The starting design was a nanobody (VHH) modelled against an MmcQ-like protein from an unclassified Phycicoccus, possibly just one domain of it. All structures and outcomes here were computed, with no affinities measured.

Target: MTGIEDVLRLGTELERSYPVHVRGRLKFRVGQIVYVAFSLDETIMGFAFPRDERAALVAGDPHTFSMPSASDLRFNWVHANLAALDPSEARELVVDAWRMVVPQKVSRAYDLTHPDGPG

Starting nanobody: QVQLVETGGGLVQPGGSLRLSCAASGFLSRRTGMGWARQVPGKGLEWVSYITRNGYADYQDSVKGRFTISRDNAKSTVYLQMNSLKPEDTAVYYCATARPGRWRSGYFDSWGQGTQVTVSS

Numbering runs sequentially along each chain, without an antibody scheme. The binder sat on an acidic surface around a short, alanine-rich helix. In CDR1, Arg30 formed salt bridges with target Asp86 and Glu89, while Arg31 bridged target Asp61 and Glu89 and hydrogen-bonded to Thr64. Both reached the backbone of target Ala84. In CDR2, Thr52, Asn54 and Tyr56 gathered around target Ala59 and Gly60. In CDR3, Arg99 paired with target Asp96, Arg102 met Phe49 and Glu53, Trp103 covered Ala56, and Ser105 hydrogen-bonded to Glu53.

A script chose the replacements, each time starting from the best design so far, called the parent. Replaced residues are always the binder's.

## Variant 1

Thr52 to Ser, Tyr56 to Gln and Tyr107 to Trp left the predicted hold far looser than the parent's. Thr52 and Tyr56 had rested against target Gly60, the tyrosine also covering Ala59, while Tyr107 had no steady partner. Less nonpolar cover may have hurt, but the variant could not be placed reliably.

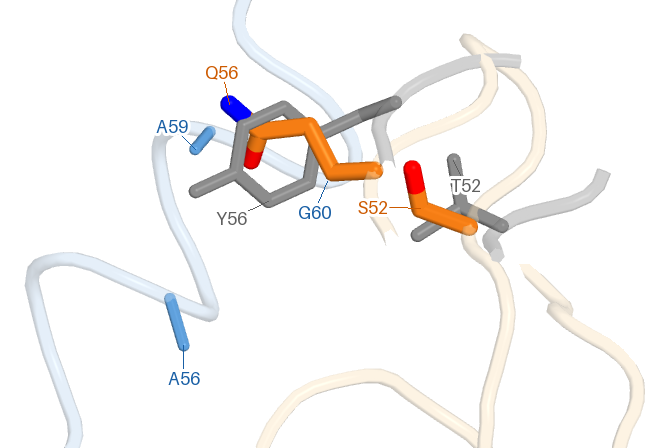
Tyr56 to Gln and Thr52 to Ser near target Ala56, Ala59 and Gly60, with old side chains gray, new ones orange and target residues blue. Only one of the repeated predictions is pictured each time, with dashes for its possible hydrogen bonds; the text goes by what most predictions agree on, which may be fewer bonds.

## Variant 2

With Thr52 to Ser, Tyr56 to Asn and Arg99 to Tyr, the binder was predicted to bind far less avidly. No trustworthy pose emerged. Besides shrinking the CDR2 side chains, this removed the charge that had paired with target Asp96, and either could have mattered.

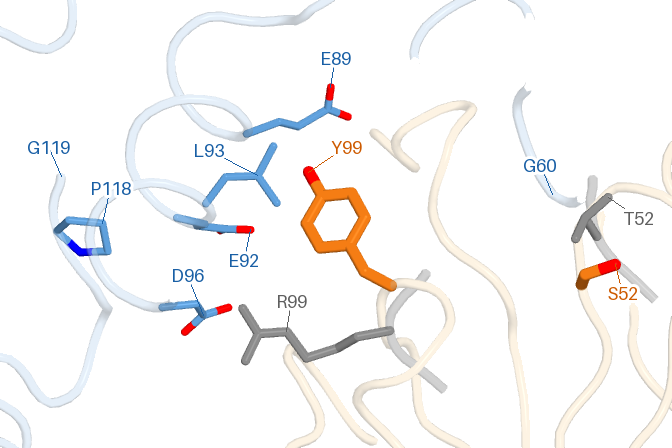
Arg99 to Tyr and Thr52 to Ser, with target Gly60, Glu92 and Asp96.

## Variant 3

Once Arg31 to Ala, Asn54 to Ser, Tyr56 to Asp and Ser105 to Arg were made, modelled binding was much worse, and the pose was uncertain. All had touched the target. Alanine could not reproduce Arg31's salt bridges, and aspartate brought charge to the nonpolar Ala59 patch.

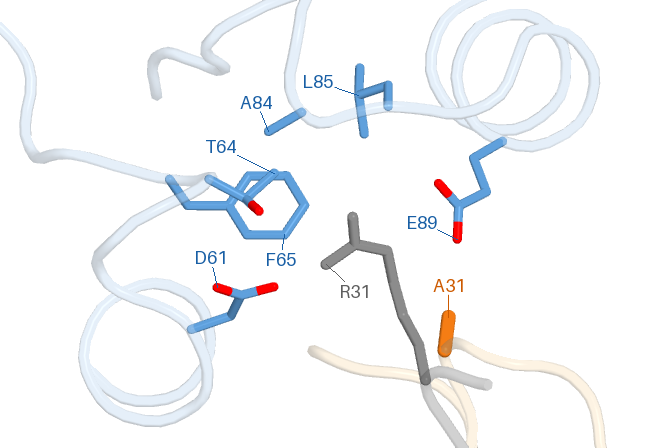
Arg31 to Ala, laid onto the parent's pose, near target Asp61, Thr64 and Glu89.

## Variant 4

The computed outcome for Arg31 to Ser, Thr52 to Lys, Arg99 to His and Ser105 to Lys was a large loss, with no dependable pose. The new lysines did not make up for the arginines that had reached target Asp61, Glu89 and Asp96, suggesting that the placement of positive charge mattered.

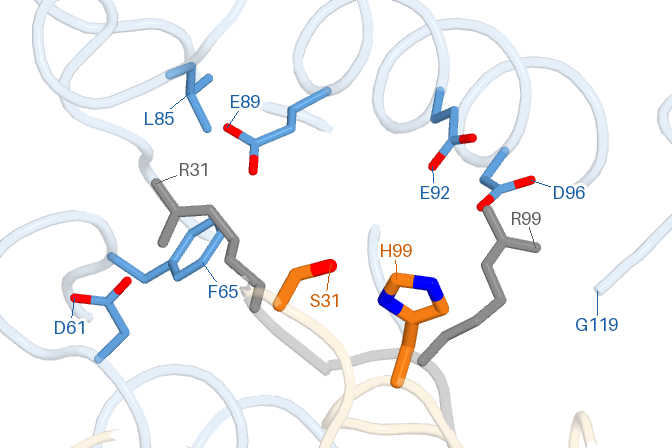
Arg31 to Ser and Arg99 to His, laid onto the parent's pose, with target Asp61, Glu89 and Asp96.

## Variant 5

Arg31 to Val, Thr52 to His, Asp58 to Leu and Pro100 to Phe greatly loosened the predicted hold, leaving the pose unresolved. Asp58 had no steady contact, and Pro100 had only grazed target Phe49 and Leu57. Phenylalanine might suit that nonpolar spot, but here it came with the loss of Arg31's charge and extra bulk beside target Gly60.

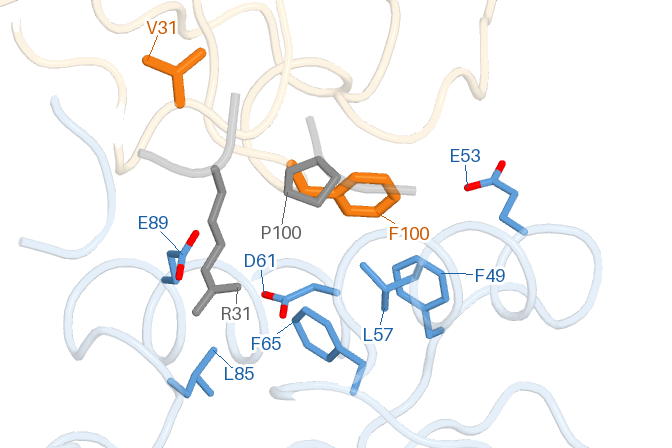
Arg31 to Val and Pro100 to Phe, with target Phe49, Leu57, Asp61 and Glu89.

## Variant 6

With Gly101 to Pro, Ser105 to Val and Asp109 to Ser, expected avidity for the target fell sharply, and no firm pose was found. Gly101 had brushed target Phe49, Glu53 and Leu57, while Asp109 lacked a steady partner. Proline restricts the backbone, and valine lacks the hydroxyl that Ser105 offered Glu53.

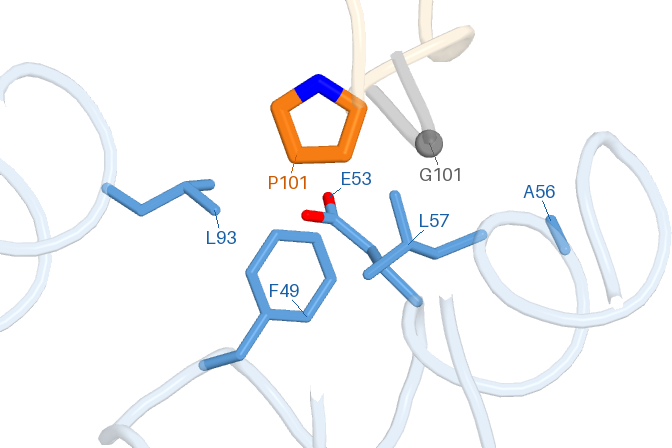
Gly101 to Pro, laid onto the parent's pose, near target Phe49, Glu53 and Leu57.

## Variant 7

When Gly101 to Asn was made alone, the binder was predicted to bind much worse. The model could no longer place it convincingly. Since glycine's own contacts were faint, its value probably lay in its small size or the loop shape it allowed.

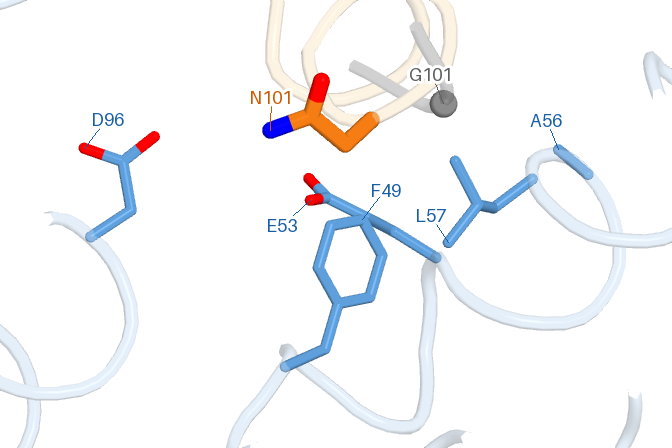
Gly101 to Asn, laid onto the parent's pose, near target Phe49, Glu53 and Leu57.

## Variant 8

The predicted outcome for Leu28 to Ile was a gain, and this variant became the parent. Neither CDR1 side chain steadily touched the target, so direct contacts did not explain it, but the pose shifted. Binder Arg31 settled against target Phe65, Tyr50 met Ala56, and Asn54 bonded to the Ala59 backbone. Arg30 lost target Asp86, while Arg31 gave up its packing with Thr64 and its bond to Ala84.

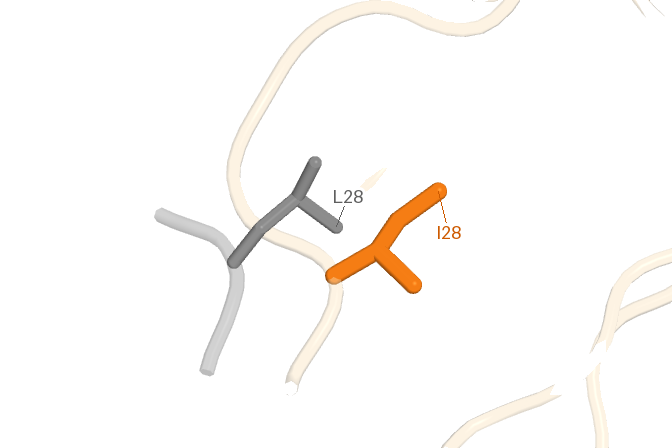
Leu28 to Ile, with no target residue close enough to be drawn.

## Variant 9

Tyr56 to Ile, Arg99 to Tyr and Gly101 to Met made the modelled hold far looser, with no reliable pose. In the new parent, Tyr56 lay across target Ala55, Ala56 and Ala59, Arg99 paired with Glu92, and the Gly101 backbone bonded to Glu53. Any of these could have been disrupted.

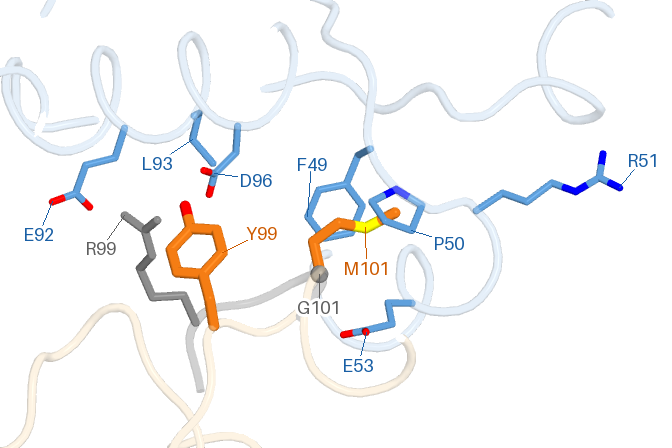
Gly101 to Met and Arg99 to Tyr, laid onto the parent's pose, with target Phe49, Glu53 and Glu92.

## Variant 10

With Arg31 to Asn, Gly101 to Tyr and Ser105 to Tyr, the binder was expected to bind far less avidly, and its placement was uncertain. Ser105 no longer had a steady contact. Likelier culprits were the loss of Arg31's salt bridges and a bulky ring where glycine had approached target Glu53.

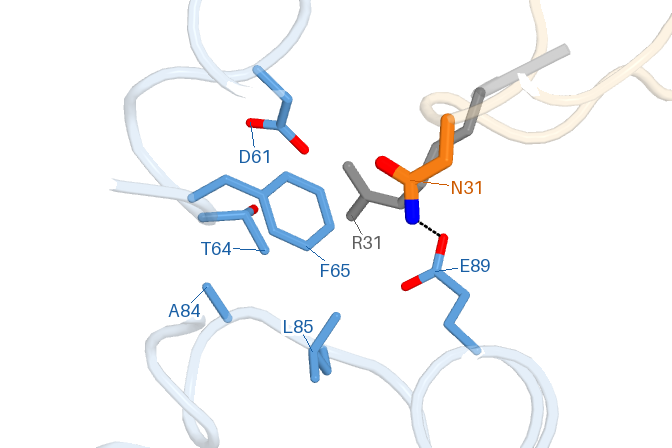
Arg31 to Asn near target Asp61, Phe65 and Glu89.

## Variant 11

After Tyr50 to Glu, Thr52 to Asp and Tyr56 to Phe, predicted binding was much worse, without a settled pose. Tyr50 and Thr52 had rested on target Ala56 and Gly60. Carboxylates would plausibly suit that nonpolar patch poorly, especially near target Glu53, and the milder change at position 56 could not be judged separately.

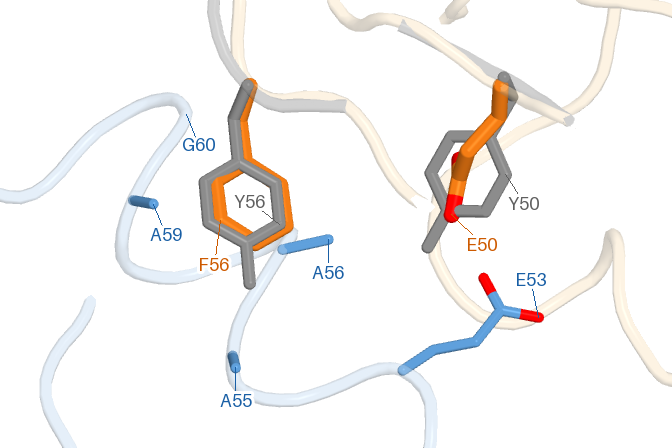
Tyr56 to Phe and Tyr50 to Glu, laid onto the parent's pose, with target Glu53, Ala56 and Ala59.

## Variant 12

The computed outcome for Asn54 to Phe was a loss. The ring kept the contact with target Gly60 but could not hydrogen-bond to the Ala59 backbone. A new bond from binder Tyr107 to target Asp111 did not compensate, suggesting that the amide was worth more than added bulk.

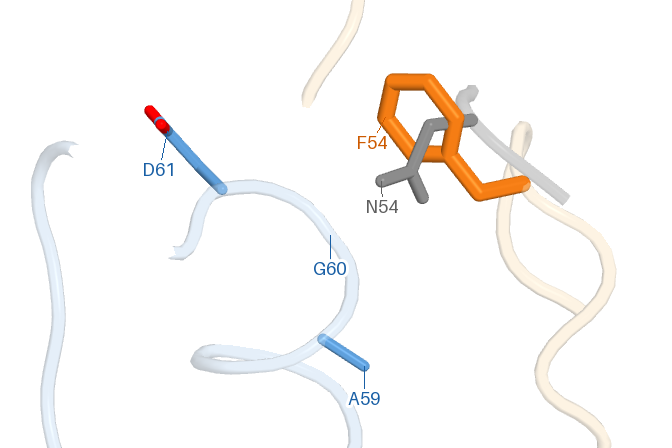
Asn54 to Phe beside target Ala59, Gly60 and Asp61.

## Variant 13

Tyr56 to Glu left the predicted hold far looser and the pose undetermined. The ring had covered target Ala55, Ala56 and Ala59. Their methyl groups offer a carboxylate no partner, so this probably traded useful packing for an unsatisfied charge.

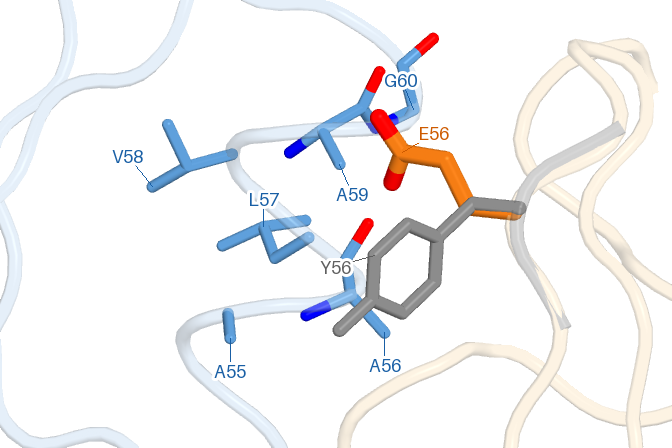
Tyr56 to Glu, laid onto the parent's pose, over target Ala55, Ala56 and Ala59.

## Variant 14

With Asn54 to Gln, Asp58 to Glu, Ser105 to Tyr and Tyr107 to Asp, the binder was predicted to bind far less avidly. No credible pose remained. Glutamine may have been too long for the Ala59 backbone bond. Asp58 and Tyr107 had skimmed target Asp52 and Asp111, so acids there also risked repulsion.

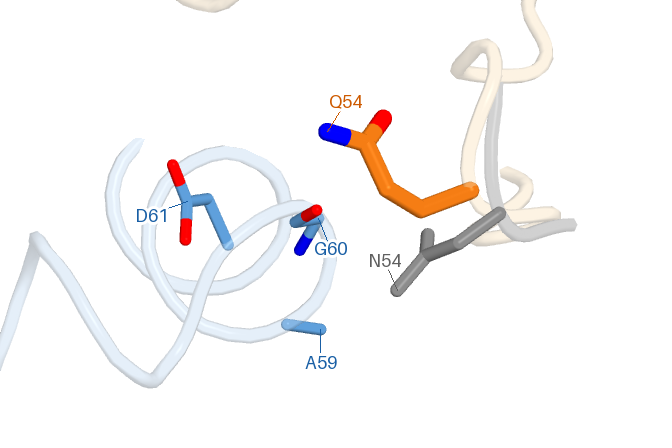
Asn54 to Gln, laid onto the parent's pose, beside target Ala59, Gly60 and Asp61.

## Variant 15

Once Thr52 to Val, Trp103 to Phe and Phe108 to Tyr were made, predicted binding was far better, and all were carried forward. Valine only brushed target Gly60, Phe103 kept the backbone bond to target Glu53, and position 108 still had no steady contact. Elsewhere, binder Arg30 gained a salt bridge with target Glu89, Tyr50 leaned on Glu53, and Arg99 on Glu92. The benefit may have been indirect, and no single replacement could be credited.

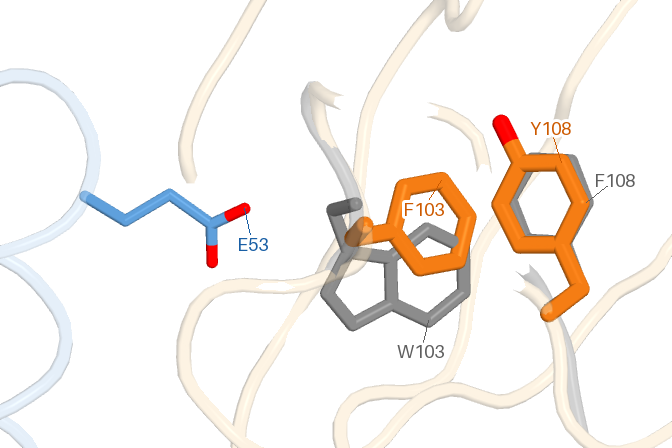
Trp103 to Phe and Phe108 to Tyr, with target Glu53.

## Variant 16

The modelled outcome for Gly33 to Leu, Tyr50 to Phe, Arg53 to Tyr and Ala57 to Pro was a gain, making this the parent. Phe50 gave up tyrosine's hydrogen bond to target Glu53 but stayed against Glu53 and Ala56. Leu33 newly grazed Glu53, while positions 53 and 57 remained without steady contacts. Binder Val52 now met target Ala56, although the recent Arg30 and Arg99 contacts were lost. A snugger nonpolar fit around the helix may explain the combined result.

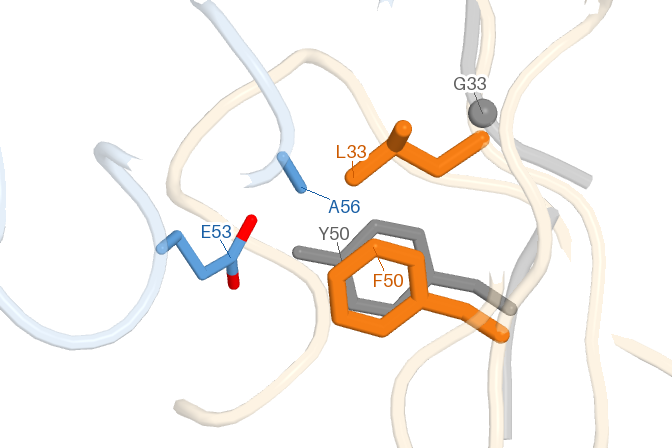
Tyr50 to Phe and Gly33 to Leu near target Glu53 and Ala56.

## Variant 17

Tyr56 to Phe, Gly101 to Pro and Ser105 to Arg left the predicted hold far looser. Phe56 still covered the target alanines, Pro101 met target Phe49, Pro50 and Glu53, and Arg105 bridged Asp52. However, proline has no backbone NH, and the backbone bonds from binder positions 101 and 102 to Glu53 vanished, as did binder Arg99's bridge to target Asp96. Those losses apparently outweighed the added packing.

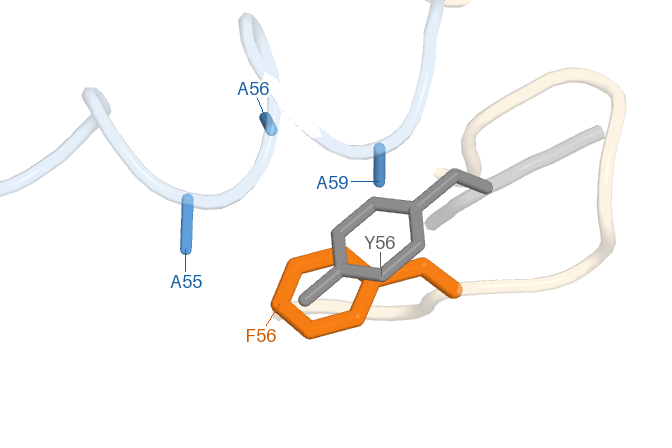
Tyr56 to Phe over target Ala55, Ala56 and Ala59.

## Variant 18

With Arg31 to Tyr, Gly101 to Ser, Phe103 to Trp and Arg104 to Thr, the binder was expected to bind far less avidly. Tyr31 lay against target Phe65, Asp86 and Glu89 without arginine's salt bridges. Positions 101, 103 and 104 kept their backbone bonds to target Glu53, and Thr104 hydrogen-bonded to Asp52 and Glu53. But binder Arg102 lost its Glu53 bond, and Arg99 left target Asp96 for Glu89. Even with binder Arg30 reaching target Asp61, the rearranged network seemed a poor substitute.

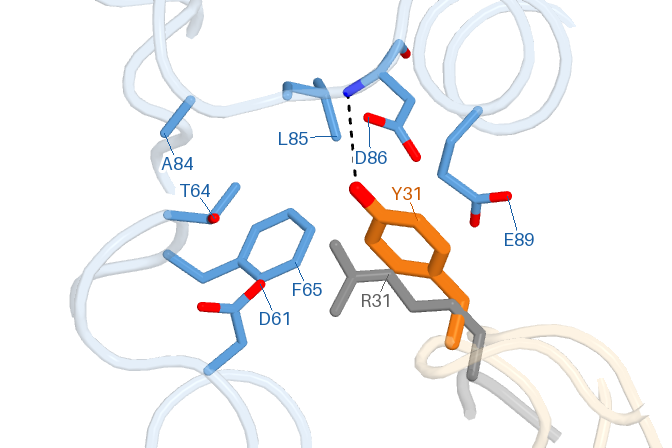
Arg31 to Tyr near target Asp61, Phe65, Asp86 and Glu89.

## What the predictions favor

The best design was variant 16, with a confidently modelled interface and far better predicted binding than the start. It carried Ile28, Leu33, Phe50, Val52, Tyr53, Pro57, Phe103 and Tyr108.

Final nanobody: QVQLVETGGGLVQPGGSLRLSCAASGFISRRTLMGWARQVPGKGLEWVSFIVYNGYPDYQDSVKGRFTISRDNAKSTVYLQMNSLKPEDTAVYYCATARPGRFRSGYYDSWGQGTQVTVSS

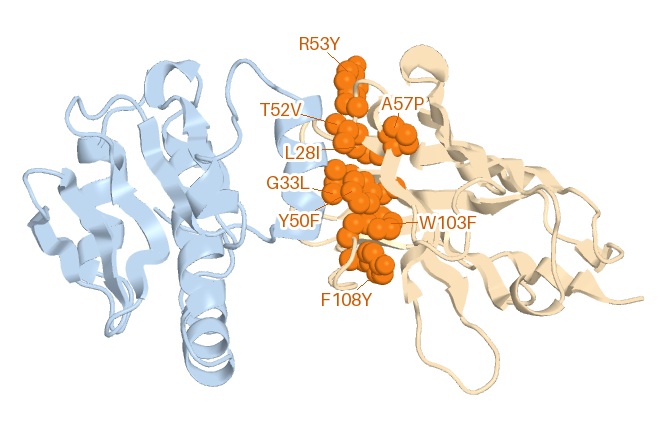
The final complex, with the target pale blue, the binder pale orange and side chains differing from the start as orange spheres.

The predictions favored a CDR3 whose backbone, from positions 101 to 104, hydrogen-bonded to target Glu53, with Pro100 against target Phe49 and Leu57 and Arg104 beside Asp52. Glycine looked safest at 101, since every variant replacing it lost ground, although only asparagine was tested alone.

The target's alanine-rich helix suited nonpolar cover from binder Phe50, Val52 and an aromatic ring at 56, with Asn54 supplying a short hydrogen-bond donor to the Ala59 backbone. On the acidic flanks, the models favored arginine at binder position 31, reaching target Asp61 and Glu89 and resting on Phe65. Binder Arg99 and Arg102 paired with target Asp96, despite lying close to the target's own Arg99.

The predictions argued against acids over the alanines, a ring in place of Asn54, and changes that disturb the backbone around Glu53. Variants lacking Arg31 or Arg99 also fared badly, though always with other replacements present.